The target was UPF0102 protein SAMN05216323_106718, from Bacteroidota: MDARFELGKVGEAKALEFLVANHFEILETNWLHGHKELDIVARKDGLIHVVEVKTRASAYHEEPKEAVNRRKQKNIVEAADAFIVKHKLLEEVQFDIVSIVIEPVTGKMELEYIPDAFYPGL

The starting binder was this nanobody, numbered sequentially along its chain: QVQLVESGGGLVQAGGSLRLSCAASGSDFILIAMGWYRQAPGKQREVVATSFLSGDTNYADSVKGRFTISRDNDKNTVDLQMNNLKPEDTADYYCRALALGFGGGAKYYWGQGTQVTVSS

Here is the predicted structure of the unmutated complex.
């Protein structure tokens, strides 16, 4: 069992499992454009979903779910635009968050899918 | 890199049973999902059943109650037990896996397929 994933990779695996189980087709993961990264790009129902994955341990209970900060949002939007242009995609883009909280003792995971979590601003 | 090899296809009478098996080989990955797809002549490829790392499963409505997917994580195999087969189940059956590499990134892998023919 030395092949266990670290916390971030466990979260990525859970997010991918959720998306495929909900009929998303995975187009790309960990896509780099310059210094910017898209966690998961998927397609469903005529939309391109750019999905940011946030993973944390439940030992620290935060206030309401942390939003992706504005600098990160801007970087994600710019990378998504580059992705769309590179692959000549015509679909509209939606920016989603998958938030995963892992109980470290039990390994129990709670997943929240937040569709349309932020919009391209400015 | 992951390789998938299917086995167990063949010719069977309607009402009969077949068991398909898919073995994944390679190193440095976790299989997030393994499943079976099928494509009948002149039709689009469709999902039949999926087994997830969590142990959850999904089935197409057309096979619920007749097909059972099972997964052995120690052997990296996924099997499809097909009971009460109908001529409409005649198709090429393909194994597909979504593999997450230890270095990150996920990719789909497909097997070569195995033919199932159900005669009336």
């Amino acid at each position: 069992m030395d092949a266990r994933f670290e916390l971030g990779k466990v979260g990525e695996a859970k997010a991918l499992e959720f998306l495929v189980a909900n009929h998303f087709e995975i187009l790309e993961t960990n896509w780099l454009h310059g210094h910017k990264e898209l966690d998961i790009v998927a397609r469903k129902d005529g939309l391109i979903h750019v999905v940011e994955v946030k993973t944390r341990a439940s030992a620290y209970h935060e206030e309401p779910k942390e939003a992706v900060n504005r600098r990160k949002q801007k970087n994600i939007v710019e990378a998504a635009d580059a992705f769309i242009v590179k692959h000549k995609l015509l679909e509209e883009v939606q920016f989603d968050i998958v938030s995963i909280v892992i109980e470290p003792v039990t390994g129990k995971m709670e997943l929240e899918y937040i569709p349309d979590a932020f919009y391209p601003g400015l | 890199q992951v390789q998938l090899v299917e086995s167990g296809g063949g010719l069977v009478q309607a009402g009969g049973s077949l068991r398909l098996s898919c073995a994944a080989s390679g190193s440095d990955f976790i299989l997030i999902a393994m499943g079976w797809y099928r494509q009948a002549p002149g039709k689009q490829r469709e999902v039949v059943a999926t087994s997830f790392l969590s142990g959850d499963t999904n089935y197409a409505d057309s096979v619920k109650g007749r097909f059972t997917i099972s997964r052995d994580n120690d052997k990296n195999t996924v099997d499809l037990q097909m009971n009460n087969l109908k001529p409409e189940d005649t198709a090429d059956y393909y194994c597909r896996a979504l593999a997450l590499g230890f270095g990150g990134g996920a990719k789909y892998y497909w097997g070569q397929g195995t033919q199932v023919t159900v005669s009336s």

All structures and binding outcomes here are computed predictions, and experiments might show something different.

The first mutant, R96Y, replaced the binder's Arg96, a CDR3 residue that formed a salt bridge with target Glu25. Against the target, it was predicted to perform better than the starting design, and it became the baseline. Tyr96 made no lasting target contact, and binder Leu53 lost its backbone hydrogen bond to target Glu17. The contacts did not explain the gain, but the salt bridge appeared dispensable in this setting.

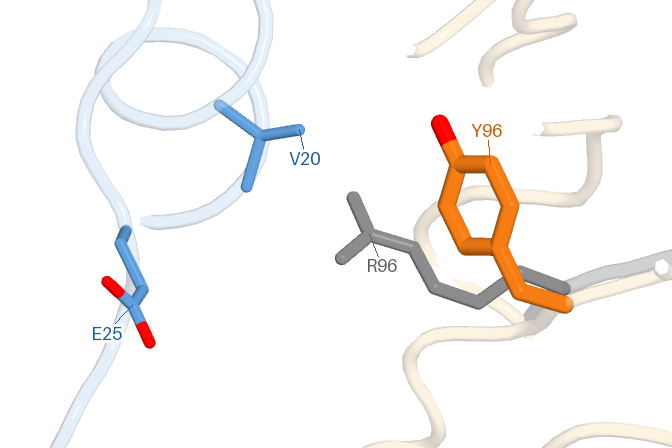
R96Y beside target Val20 and Glu25, with the old side chain in gray, the new one in orange and target residues in blue. Only one of the repeated predictions is pictured each time, with dashes for its possible hydrogen bonds; the text follows the consensus of the predictions, so the two can differ.

K107R changed the binder's Lys107, a CDR3 residue with no consistent hold on the target. It was computed to be about binding-neutral, so the baseline kept lysine. Arg107 did not engage the target either, which probably explained why trading one positive side chain for another mattered so little.

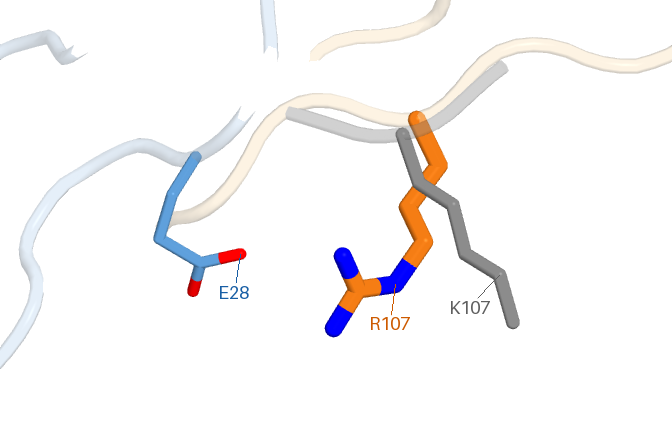
K107R shown with target Glu28.

L98T and G101A came together in CDR3, where Leu98 grazed target Val20 and Ile26, and Gly101 brushed target Lys9. With this pair included, the binder was expected to fall far short of the baseline, and the mutant was dropped. It could not be placed reliably on the target. The smaller, polar threonine may have removed hydrophobic support for the loop, or alanine may have restricted its backbone.

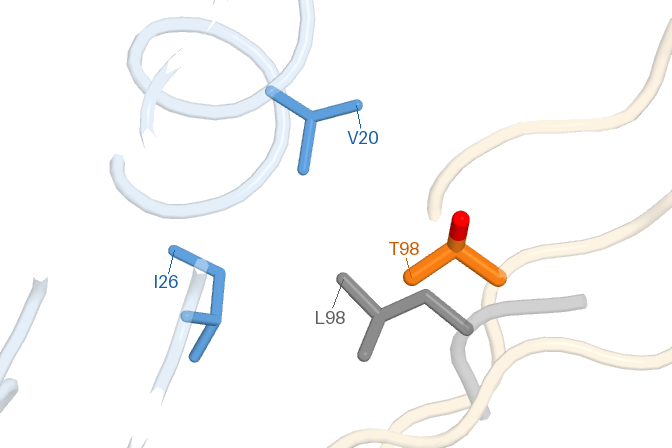
L98T shown with target Val20 and Ile26.

Next, G101A was paired with N58Q in CDR2, where Asn58 hydrogen-bonded to the backbone of target Ala21. The short version of the prediction: likely better binding, and both mutations joined the baseline. The longer Gln58 kept the hydrogen bond and also packed against Ala21. Binder Ala101 and Gly104 gained backbone hydrogen bonds to target Lys9, and binder Leu53 recovered its bond to target Glu17, although binder Gly105 lost one to target Asn30. Either mutation could have helped. Since alanine was tolerated here, L98T became the likelier cause of the previous loss.

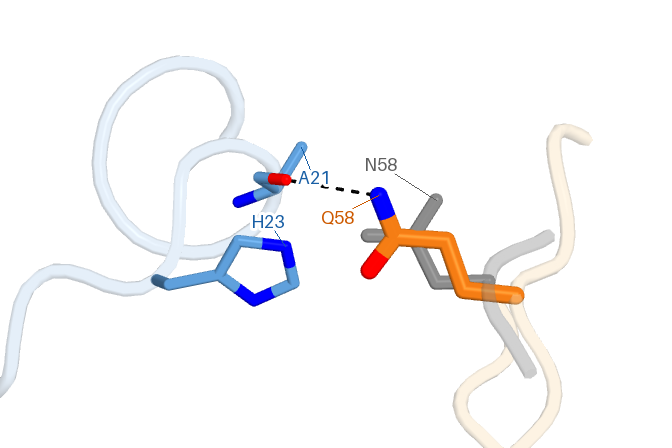
N58Q shown with target Ala21 and His23.

L100N and Y108K altered two CDR3 contacts. Leu100 nestled among target Lys9, Glu12, Ala13 and Leu16, while Tyr108 lay against target Ile26 and hydrogen-bonded to its backbone. The modelled interaction suffered badly, and the baseline stood. The binder adopted a different pose, with its Asn100 at target Asp81 and its Lys108 at target Glu92. Replacing two broad packing surfaces with polar and charged groups probably made the original site less attractive.

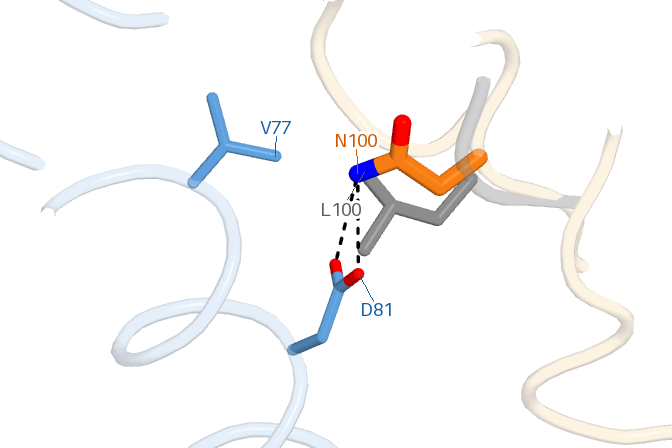
L100N with target Val77 and Asp81, the old binder superimposed on the new pose.

Another mutant combined L53I, Y96R, F102L and G105P. In the binder, Leu53 had its backbone bond to target Glu17, Tyr96 had no stable partner, Phe102 rested on target Phe5, and Gly105 skimmed target Glu12, Thr29 and Asn30. So, this mutant versus the baseline: it was predicted to bind tighter, and all four mutations were carried forward.

Arg96 restored the salt bridge to target Glu25, Leu102 stayed on Phe5, and Pro105 packed against Thr29. Ile53 only grazed Glu17, and binder Ala106 lost its packing on target Leu16. Charge pairing or a stiffer loop might have helped, but no single mutation could be credited.

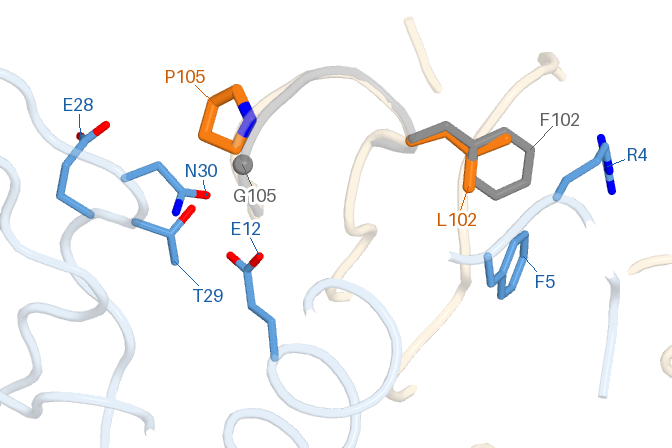
F102L and G105P shown with target Arg4, Phe5, Glu12, Glu28, Thr29 and Asn30.

F52V, R96L, L100I and L102M followed. Phe52 in CDR2 covered target Glu17, Val20 and Ala21. In CDR3, Arg96 paired with target Glu25, Leu100 lay along the target helix from Lys9 to Leu16, and Leu102 met target Phe5. Against the target, this mutant was predicted to perform worse than the baseline, and it was set aside.

Val52 kept the same partners and Met102 added target Arg4, but Leu96 lost the salt bridge and Ile100 packed only on Glu12 and Ala13. Binder Asp28, Ile30 and Ile53 picked up contacts, while Gln58 and Pro105 lost theirs. Valine and isoleucine branch close to the backbone, and may have fitted the helix less well.

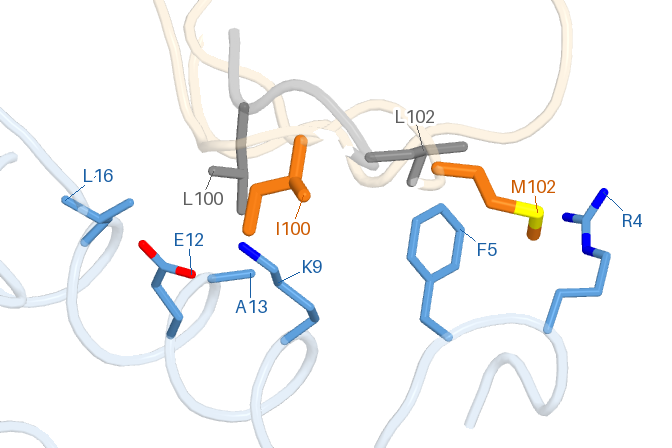
L100I and L102M shown with target Arg4, Phe5, Lys9, Glu12, Ala13 and Leu16.

I32L and L102F changed the binder's Ile32, a CDR1 residue seated against target Ala13, Leu16 and Glu17, and its Leu102, which touched target Phe5. The pair was a large predicted loss for binding and was discarded. No dependable pose emerged. Earlier baselines had accommodated Phe102, so suspicion fell on Leu32, whose different branching may have suited that spot poorly.

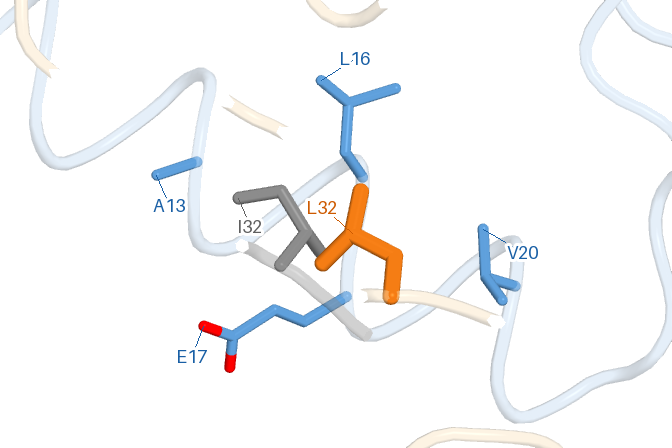
I32L shown with target Ala13, Leu16, Glu17 and Val20.

F52W, I53L, L98E and Y108F spanned CDR2 and CDR3. Phe52 sat on target Glu17, Val20 and Ala21, Ile53 brushed Glu17, and Leu98 lightly touched target Leu16, Val20 and Ile26. Tyr108 packed against target Glu25 and Ile26 and bonded to the latter's backbone. As long as it carried this set, the binder was expected to underperform the baseline, which stayed in place.

The pose shifted. Leu53 engaged target Ala13 and Glu17, but Trp52 held only Glu17, Glu98 merely grazed Val20, and Phe108 had no stable contact. Plausible costs included the bulkier tryptophan, a charge beside a hydrophobic patch and the missing tyrosine hydroxyl.

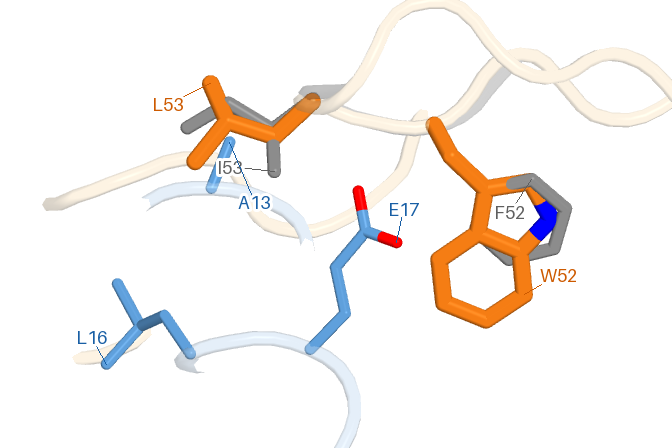
F52W and I53L with target Ala13, Leu16 and Glu17, the old binder superimposed on the new pose.

S54N and R96Y each changed a partner of a target glutamate. Ser54 in CDR2 held Glu17 through backbone and side-chain hydrogen bonds, and Arg96 paired with Glu25. The computed interaction suffered heavily, and neither mutation was kept. Asn54 retained the backbone bond but traded the other for packing, while Tyr96 found no regular partner. Because R96Y alone had helped earlier, the lost serine hydroxyl was a reasonable suspect, though the salt bridge may have mattered more in this baseline.

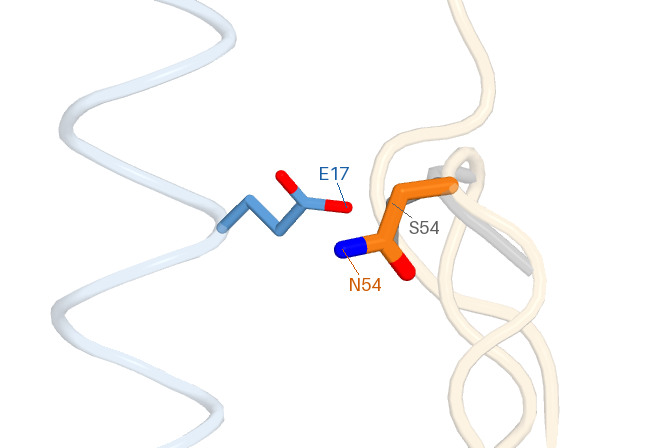
S54N shown with target Glu17.

R96F and A106D replaced the same arginine along with CDR3's Ala106, which made a backbone hydrogen bond to target Thr29. In short, the prediction was much worse binding, so the baseline held. There was no trustworthy pose to interpret. Still, removing a positive charge and adding a negative one may have been unfavorable near target Glu12 and Glu25.

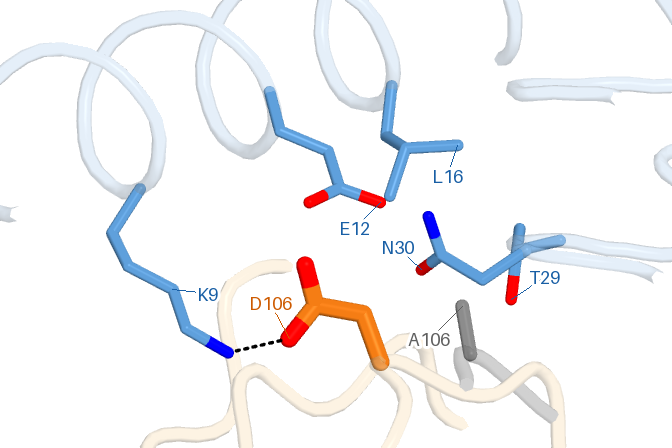
A106D shown with target Lys9, Glu12, Leu16, Thr29 and Asn30.

L102G, on its own, removed the CDR3 side chain that leaned on target Phe5. Set against the baseline, this mutant was predicted to bind more weakly, and leucine stayed. Gly102 made no persistent contact. Binder Ile30 also let go of Phe5, and binder Leu100 and Gly104 lost their contacts with target Lys9. The leucine probably supplied hydrophobic packing while steadying its neighbors, a job that flexible glycine could not do.

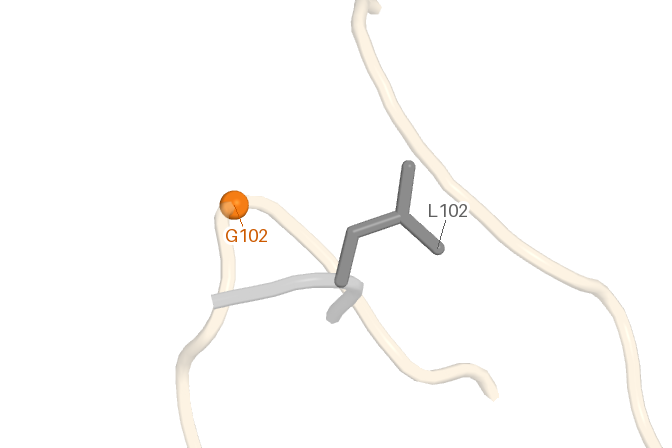
L102G with the old binder superimposed on the new pose and no target residue near enough to draw.

F52I and L102P changed the binder's ring over target Glu17, Val20 and Ala21, and its leucine against target Phe5. In the predictions, this mutant performed far worse than the baseline and was not kept. Both new residues retained those partners, and binder Ile53 and Gln58 gained packing on target Glu17 and His23, respectively. However, binder Ser54 lost its side-chain bond to Glu17, Gln58 its packing on Ala21, and Leu100 its packing on target Lys9. A smaller residue at 52 or a constrained backbone at 102 may have disturbed the surrounding fit.

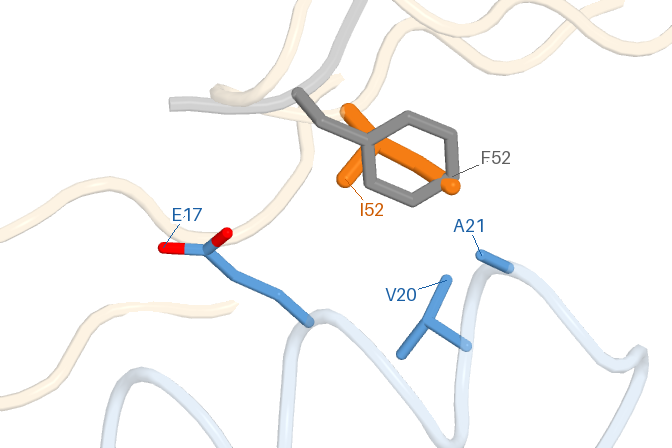
F52I shown with target Glu17, Val20 and Ala21.

I30T and F52N put polar residues in place of CDR1's Ile30, which touched target Phe5, and CDR2's Phe52 on the target helix. Together they were a large computed loss for binding, leaving the baseline unchanged. The binder moved, with its Thr30 meeting target Arg70 and Lys74, and its Asn52 bonding to target Glu78. The original pose likely depended on hydrophobic contact at one or both positions.

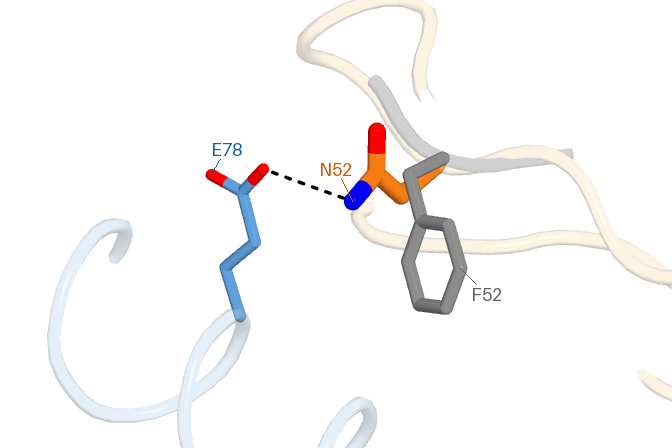
F52N with target Glu78, the old binder superimposed on the new pose.

P105G restored glycine in CDR3 where Pro105 rested against target Thr29. With this mutation, the binder was expected to track the baseline closely, and proline was retained. Gly105 only skimmed the target. Binder Ala106 regained packing on target Leu16, while binder Leu102 lost target Phe5. These shifts may have balanced out, suggesting that proline was not essential to the earlier four-mutation gain.

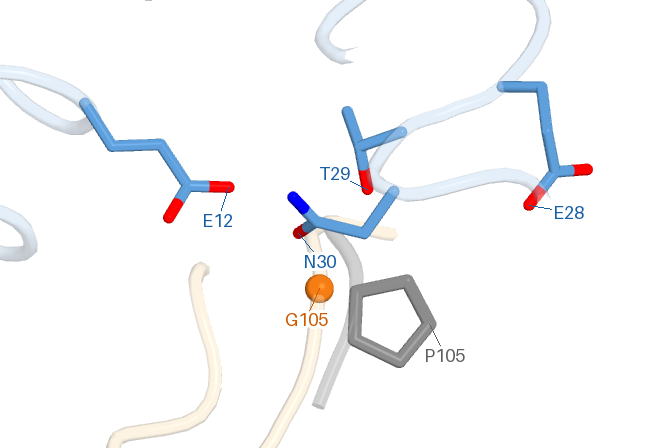
P105G shown with target Glu12, Glu28, Thr29 and Asn30.

The best design overall carried L53I, N58Q, G101A, F102L and G105P, with Arg96 back as it began. It had a confidently modelled interface and was predicted to bind far better than the starting nanobody.

Its sequence was: QVQLVESGGGLVQAGGSLRLSCAASGSDFILIAMGWYRQAPGKQREVVATSFISGDTQYADSVKGRFTISRDNDKNTVDLQMNNLKPEDTADYYCRALALALGGPAKYYWGQGTQVTVSS

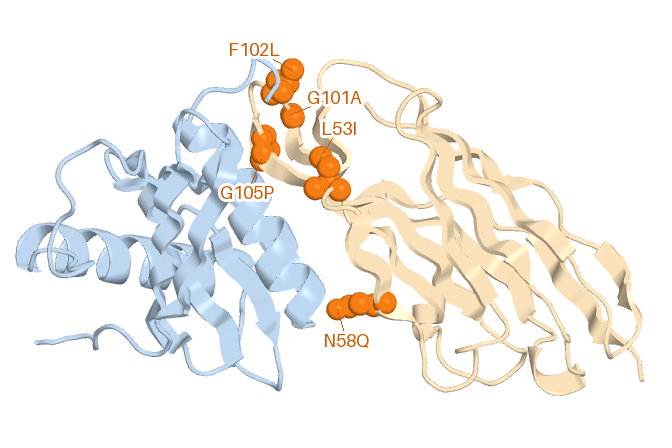
The final complex, with the target in pale blue, the binder in pale orange and side chains that differ from the start as orange spheres.

For this target, the predictions favored hydrophobic coverage of its Phe5 and the helix from Lys9 to Ala21, supplied by binder Ile30, Ile32, Phe52, Leu100 and Leu102. Shape seemed to matter too, since even mutants with similar hydrophobic residues at 32, 52 or 100 lost ground, though always alongside other changes. Around that core, the favored binder offered a small hydroxyl at 54 for target Glu17, glutamine at 58 for target Ala21, and tyrosine at 108 for target Glu25 and Ile26. Its CDR3 made backbone hydrogen bonds to target Lys9 and Thr29. Its Arg96 paired with target Glu25, although the evidence for needing that salt bridge was mixed.

The predictions argued most directly against stripping the side chain from binder position 102. More tentatively, because these mutations came in groups, they disfavored polar replacements at 30, 52, 98 and 100, negative charges at 98 or 106, proline at 102, and giving up Ser54 or Tyr108.